# Reading a nanobody interface with Replication factor A protein 3

A tyrosine on a strand of Replication factor A protein 3, from Metschnikowiaceae, offers both an aromatic ring and a hydroxyl group to a site that mixes nonpolar and charged side chains. The binder here is a nanobody. All structures are models, and every effect on binding is a computed estimate that no experiment has tested.

Target sequence: MDGASVRVLASTIKDFGGRVVRVVGSVENIDFGSNTATINADGPIQVILNGGEDLEVGKIFEIIGKVSASDYKIHFYSSTRFSDNTNLELHNKLAAFVPKVPELFY

Starting nanobody: QLQLVESGGGLVQAGGSMRLSCAASGFTDIVEMGWHRQAPGKQRELVAKIGKDGTAYDDSVKGRFTISRDNTKNTVYLQMNSLKVEDTAVYYCAALVIRDDVISKYWGQGTQVTVSS

Co-folded model of the target and the binder:
């Protein structure tokens, strides 16, 4: 049902080429020239933007998108802003357990 | 025809409780529902969400807020306890729909929650 329930980190994203995933992380950089953003989710993940995104450098977002099977960049579908007091270290640890206990990490 | 209708907002004293409801009608393919809030001068941020595989909460509301779903009414609730002045905001219900790799997010009209000291 819900490929969008899979949460990935920089270290696990290569296992999900062609799939819709979620990533929670801080926005490190937005490159308007190449229309990409870099999200830190226990490492860098590149996101290809399609315009109209409300991402902001230094802020925390959950991003839903489709992982390219060729270069493992995420094609942006949707974002949700998380508060600045979000515990990213905890989110990263929980995402590492997703293949084993998916009902805890959604 | 597709509607999200919030109810339950209003004025409450700090330390009090309030329950918000969001009824979804006309939807057949919701993968996730949630509550977001927008305080004056701030951007709209996630409060809590619920989907088939579980719930998630903003850290500032954990232990005080509970999201739940009534399967018989296609309705989600946000039980808010130990309310603080900082919880004052317009609360919006959201539904996430995924169909043929197209992702759509739908929003309710919002309900004001005001917490007075």

Numbering runs sequentially along each chain, without an antibody scheme. Residues belong to the nanobody unless marked as the target's. Each candidate is made from, and compared with, the incumbent, meaning the best design so far.

## E32D and D53F

Q: What follows from a shorter acid in CDR1 and an aromatic ring in CDR2?

A: The calculation strongly disfavors the pair. In the starting design, Glu32 forms a salt bridge with target Arg22, and Asp53 hydrogen-bonds to target Ser5. Aspartate may not reach as well, and phenylalanine's ring cannot make that hydrogen bond. The candidate has no reliable pose, so its own contacts are unknown.

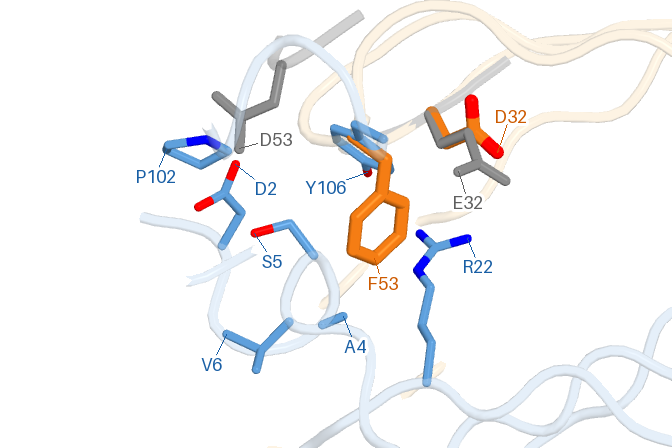
D53F and E32D are laid onto the incumbent's pose near target Ser5 and Arg22, with old side chains gray, new ones orange and target residues blue. Only one of the repeated predictions is pictured each time, with dashes for its possible hydrogen bonds; the text goes by what most predictions agree on, which may be fewer bonds.

## D53I, A56F and D58L

Q: How does a more hydrophobic CDR2 fare?

A: It is heavily disfavored and cannot be placed with confidence. Ala56 has no steady contact, but Asp53 and Asp58 hydrogen-bond to target Ser5 and Ser83, respectively. Hydrocarbon side chains offer those serines no polar partner, a plausible cost.

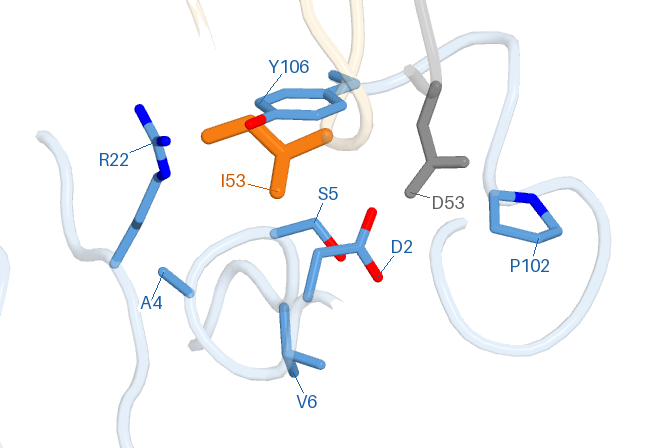
D53I is overlaid on the incumbent's pose near target Ala4 and Ser5.

## E32T, G51H and D58K

Q: What if two acids become threonine and lysine, and a glycine becomes histidine?

A: This is strongly disfavored, with an uncertain pose. Threonine lacks the charge to pair with target Arg22, and lysine cannot accept a hydrogen bond from target Ser83 as aspartate can. Gly51 has no lasting contact to lose.

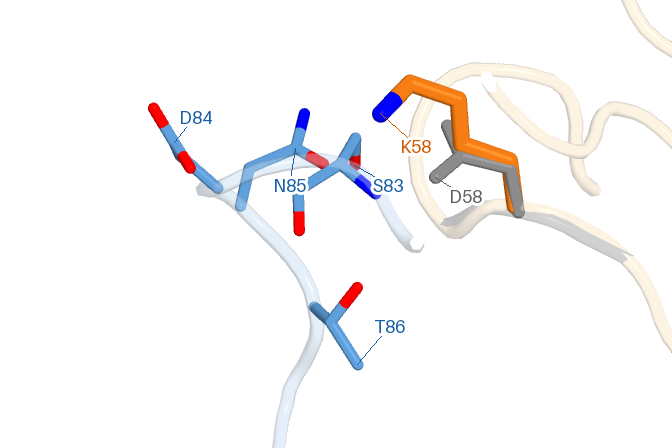
D58K is overlaid on the incumbent's pose beside target Ser83 and Asp84.

## D53R, G54A and I98P

Q: Do arginine and alanine in CDR2 combine well with proline in CDR3?

A: The calculation favors the incumbent by far and leaves the candidate's placement unresolved. Arginine replaces the acid bonded to target Ser5. Ile98 only grazes target Ala4 and Gly54 has no steady partner, so proline and alanine may act by restricting loop shape.

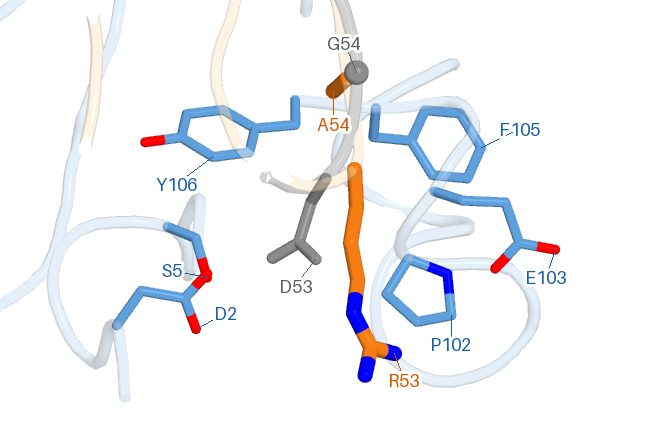
D53R and G54A are overlaid on the incumbent's pose near target Ser5 and Glu103.

## A56S, I103L and K105Q

Q: How do three chemically modest mutations compare?

A: They are sharply disfavored, and no dependable pose emerges. Ile103 rests against target Tyr77, while Lys105 hydrogen-bonds to the target's Ser79 backbone and Thr80. Leucine branches differently and glutamine is shorter and neutral, so either could disturb this strand contact. Ala56 has no consistent partner.

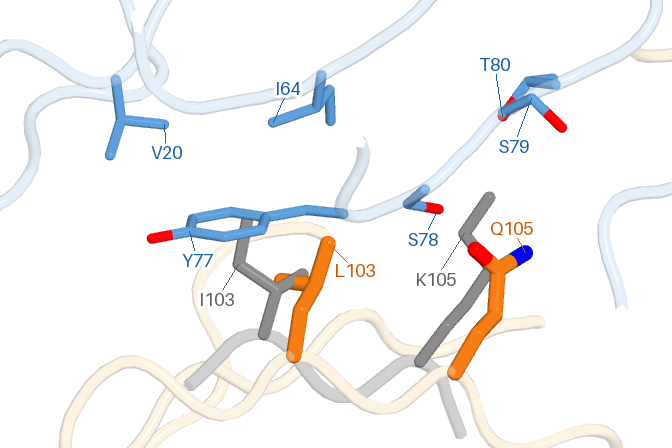
I103L and K105Q appear with target Tyr77, Ser79 and Thr80.

## K49Y, D53V and L96V

Q: What comes of removing two CDR2 charges and shortening Leu96?

A: The candidate is strongly disfavored, its pose undetermined. Tyrosine would relieve Lys49's proximity to the target's positive Arg7 and Arg22, but sacrifice its salt bridge with target Glu62. The valines remove the partner of target Ser5 and shorten a side chain that just reaches target Arg22 and Ile64.

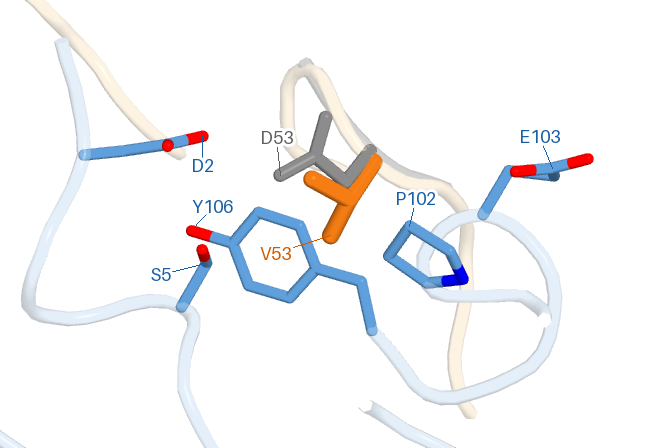
D53V is overlaid on the incumbent's pose near target Asp2 and Ser5.

## G54R, L96P and D101G

Q: Does the site suit arginine in CDR2 with proline and glycine in CDR3?

A: The calculation disfavors this by a wide margin and finds no convincing placement. Glycine cannot keep Asp101's salt bridge with target Lys66. Gly54 and Leu96 make little or no contact, though proline could distort the base of CDR3.

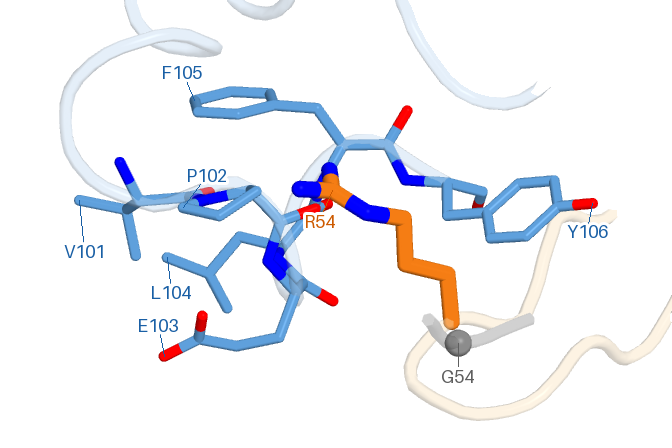
G54R is overlaid on the incumbent's pose near target Glu103 and Tyr106.

## I30R and G54V

Q: What happens with a new charge in CDR1 and a branched residue in CDR2?

A: The pair is favored, and both mutations enter the incumbent. Neither position touches the target steadily before or after, and framework Glu45 loses its salt bridge with target Arg81. The contacts do not explain the gain.

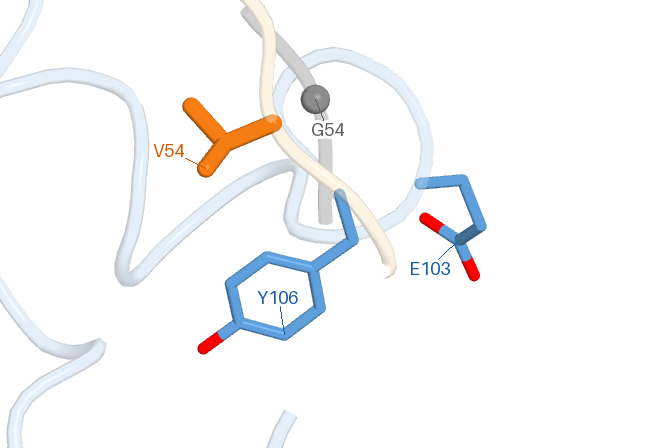
G54V appears with target Glu103 and Tyr106.

## R30I, L96Y and V102R

Q: How does restoring Ile30 while enlarging two CDR3 residues turn out?

A: It is heavily disfavored, without a trustworthy pose. Leu96 brushes target Arg22, Ile64 and Ser78, where tyrosine may fit poorly. Arg30 and Val102 lack steady contacts, but their replacement could also contribute.

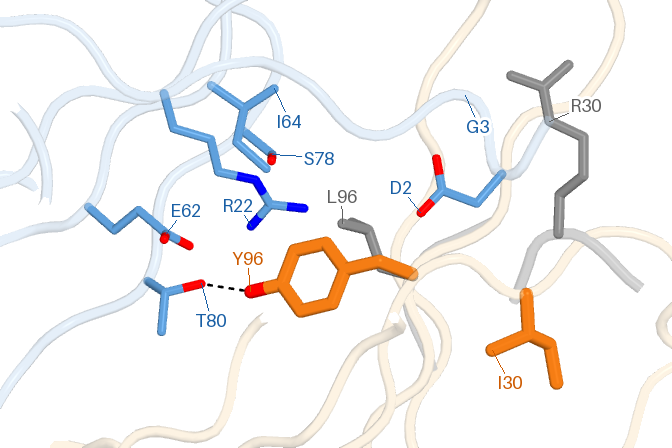
L96Y and R30I appear with target Asp2, Arg22, Ile64 and Ser78.

## K52W, D53W and L96W

Q: What do three tryptophans bring?

A: They are strongly disfavored. Lys52 grazes target Met1, Asp53 now has no steady partner, and Leu96 touches only lightly. Large rings could add packing, but the complex is unresolved, perhaps because the loops cannot accommodate them.

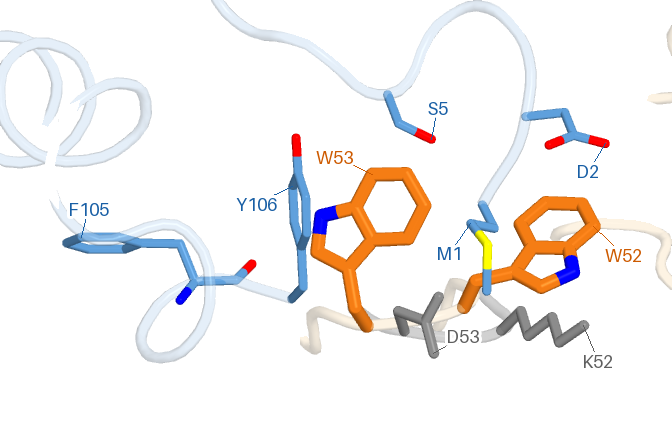
D53W and K52W are overlaid on the incumbent's pose near target Met1 and Tyr106.

## K52R, V54G and I103V

Q: What if one basic residue replaces another, Gly54 returns and Ile103 shrinks?

A: The calculation favors this candidate, which becomes the incumbent and retains Arg30. Where Lys52 merely brushes target Met1, Arg52 lies against target Tyr106 and hydrogen-bonds to its backbone, as suits a flat, donor-rich group. Val103 keeps contact with target Tyr77 but loses the packing Ile103 has by now on target Ile64. Arginine's contacts may outweigh that loss, though no mutation is isolated.

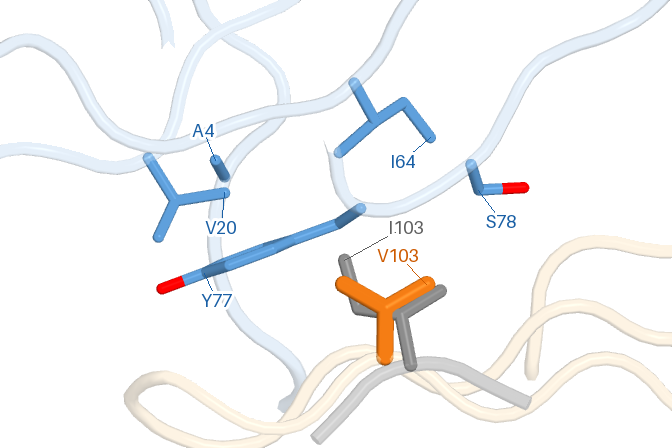
I103V appears with target Ile64 and Tyr77.

## E32N and D53W

Q: Can an amide and an indole replace two acids?

A: The incumbent is greatly favored over this poorly placed candidate. Asp53 only skims target Phe105, whereas Glu32 holds a salt bridge with target Arg22 that neutral asparagine cannot reproduce.

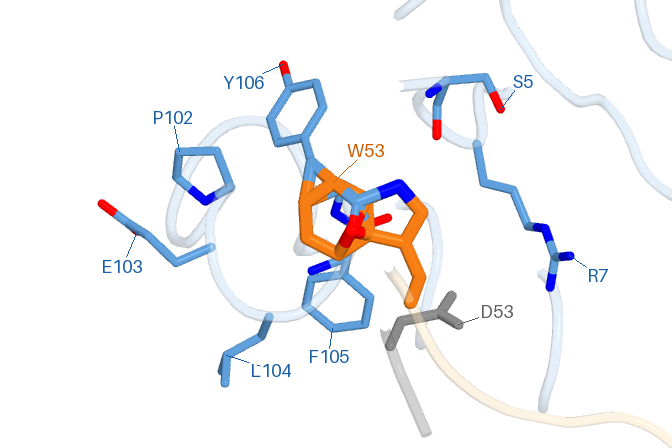
D53W appears with target Ser5, Phe105 and Tyr106.

## R52K, I98S and V103Y

Q: How does restoring Lys52 combine with serine and tyrosine in CDR3?

A: The combination is favored, and all three mutations carry forward. Val103 packs only against target Tyr77, but Tyr103 spreads across target Ala4, Val20, Ile64 and Tyr77. Asp101's backbone also gains a hydrogen bond to target Tyr77.

In exchange, Lys52 gives up the contacts with target Tyr106 and just grazes target Asp2, while Ser98 loses Ile98's packing and backbone hydrogen bond with target Gly3. The ring's coverage of a nonpolar patch plausibly pays for these losses.

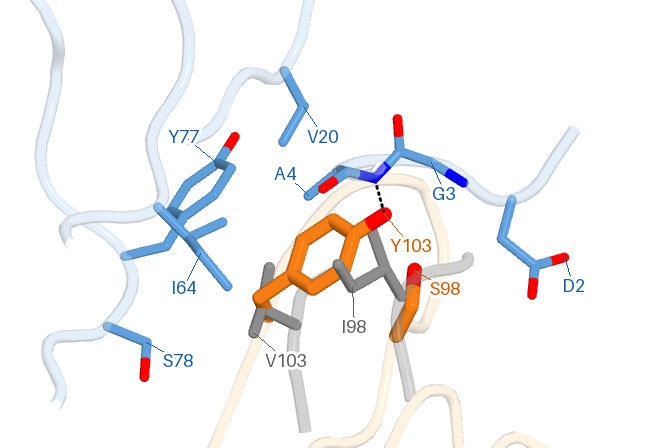
V103Y and I98S appear with target Gly3, Ala4, Val20, Ile64 and Tyr77.

## E32Y and Y103L

Q: What results from adding a ring at position 32 and removing one at 103?

A: The calculation strongly disfavors the exchange, and the pose is unreliable. Tyr32 cannot form the salt bridge with target Arg22, and leucine probably covers less of the nonpolar patch than Tyr103.

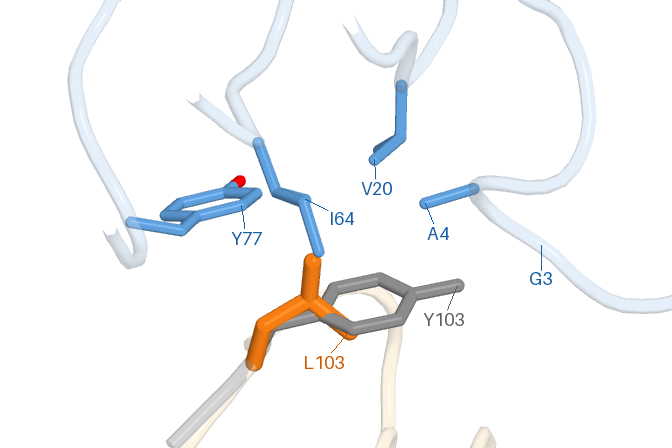
Y103L is overlaid on the incumbent's pose near target Val20, Ile64 and Tyr77.

## L96R and Y103R

Q: How do two arginines in CDR3 fare?

A: They are heavily disfavored, with no credible placement. Leu96 and Tyr103 both pack against target Ile64 in the incumbent. Burying charges on that hydrocarbon surface would likely cost hydration with little return.

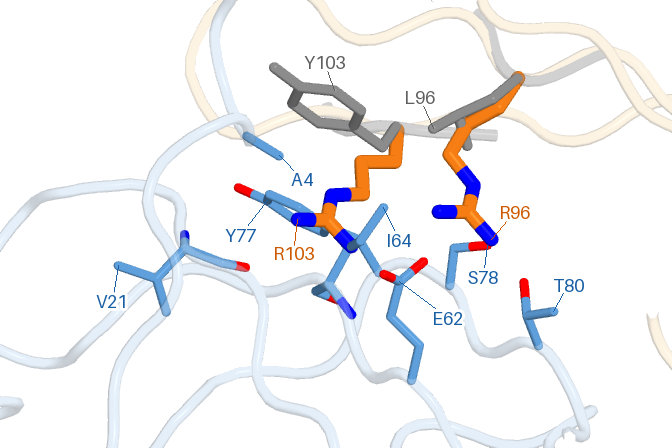
Y103R and L96R are overlaid on the incumbent's pose near target Glu62, Ile64 and Tyr77.

## K49H, Y103L and K105Q

Q: What if two lysines become shorter polar residues and Tyr103 becomes leucine?

A: This is sharply disfavored and leaves the complex uncertain. It puts at risk the salt bridge to target Glu62, the aromatic packing, and the hydrogen bonds to target Ser79 and Thr80. Their separate costs are unknown.

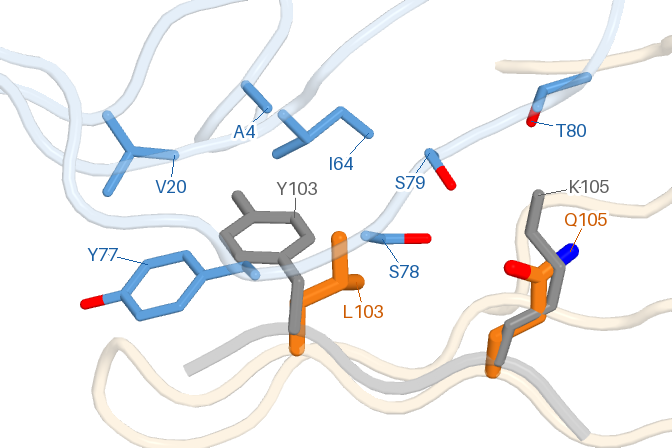
Y103L and K105Q are overlaid on the incumbent's pose near target Tyr77, Ser79 and Thr80.

## K49H, K52N and L96F

Q: Does a less positive CDR2 go well with phenylalanine at 96?

A: The calculation disfavors it strongly and settles on no pose. Histidine, shorter and mostly neutral, is probably a poor partner for target Glu62. Phenylalanine may not match leucine's fit against target Ile64, while Lys52 has only a glancing contact with target Asp2 to lose.

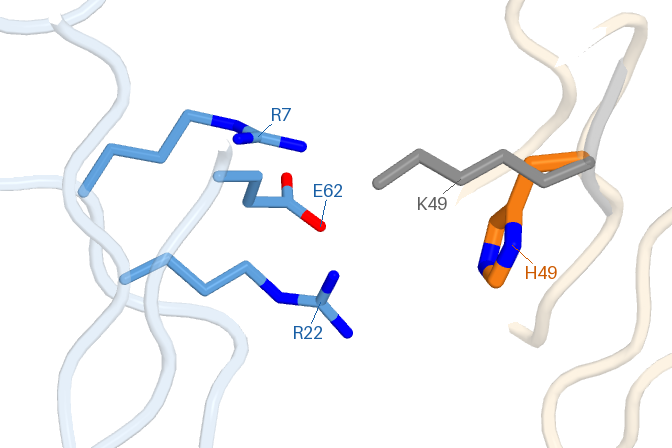
K49H is overlaid on the incumbent's pose near target Arg7, Arg22 and Glu62.

## D53F, D101K and V102I

Q: What follows from a new ring, a reversed charge and a slightly larger branch?

A: The candidate is heavily disfavored and cannot be positioned reliably. The contacts explain little: Asp53 and Val102 only brush target Ser5 and Tyr77, respectively, and Asp101 bonds to target Tyr77 through its backbone, which lysine retains.

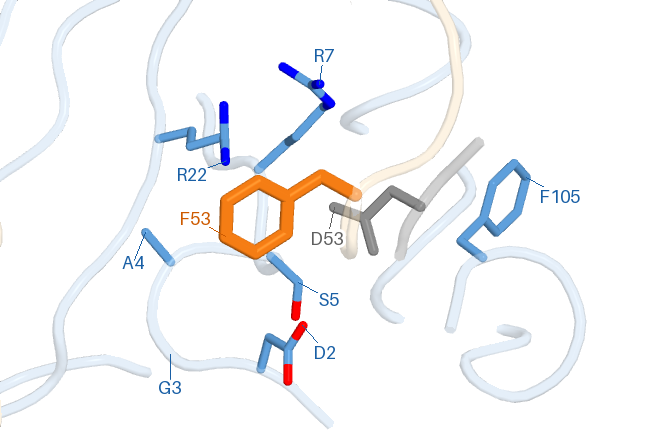
D53F is overlaid on the incumbent's pose near target Ser5 and Arg7.

## E32M, V102A and Y103W

Q: How do methionine, alanine and a larger aromatic ring compare?

A: They are strongly disfavored, with a doubtful pose. Methionine removes the charge paired with target Arg22, and alanine trims a marginal contact. Tryptophan might suit the nonpolar patch or crowd it, and this combination cannot distinguish the two.

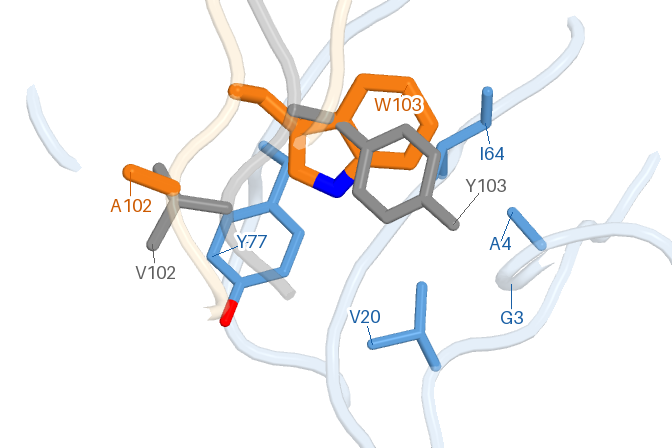
Y103W and V102A are overlaid on the incumbent's pose near target Val20, Ile64 and Tyr77.

## I30R, I98S and I103Y together

The best design overall comes from the R52K, I98S and V103Y candidate and differs from the start by I30R, I98S and I103Y. The calculation strongly favors it over the start, with moderate confidence in the predicted interface.

Final sequence: QLQLVESGGGLVQAGGSMRLSCAASGFTDRVEMGWHRQAPGKQRELVAKIGKDGTAYDDSVKGRFTISRDNTKNTVYLQMNSLKVEDTAVYYCAALVSRDDVYSKYWGQGTQVTVSS

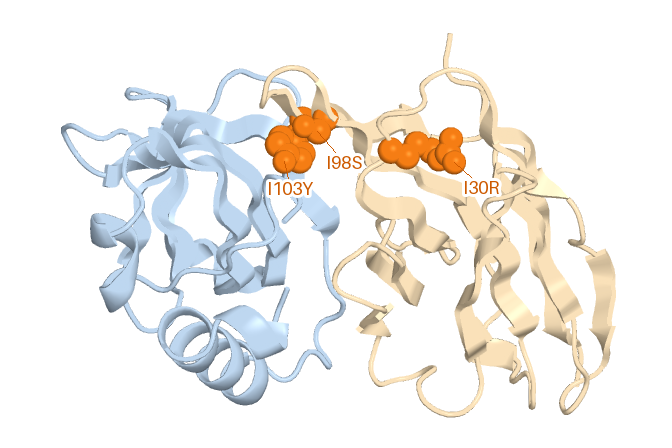
The whole complex shows the target in pale blue and the nanobody in pale orange, with I30R, I98S and I103Y as orange spheres.

## What this target wants

The predictions favor tyrosine at position 103, spanning target Ala4, Val20, Ile64 and Tyr77, with Leu96 also against target Ile64. Around this packing they retain long, charged side chains: Glu32 for target Arg22 and Lys49 for target Glu62, despite nearby like charges, and Lys105 for target Ser79 and Thr80. Asp58 hydrogen-bonds to target Ser83, as Asp101's backbone does to target Tyr77.

The framework contributes too. Gln43, Glu45 and Leu46 pack along target Thr80 to Ser83, and Leu46 pairs its backbone with that of target Arg81. Arg30 and Ser98 accompany favored candidates without making steady contacts.

The predictions argue against combinations that replace those charged partners, reshape Leu96 or put arginines on the nonpolar patch. Every candidate altering Asp53 is also disfavored, although its contact is marginal in later incumbents. Because the mutations always come in groups, each single-position preference remains an inference.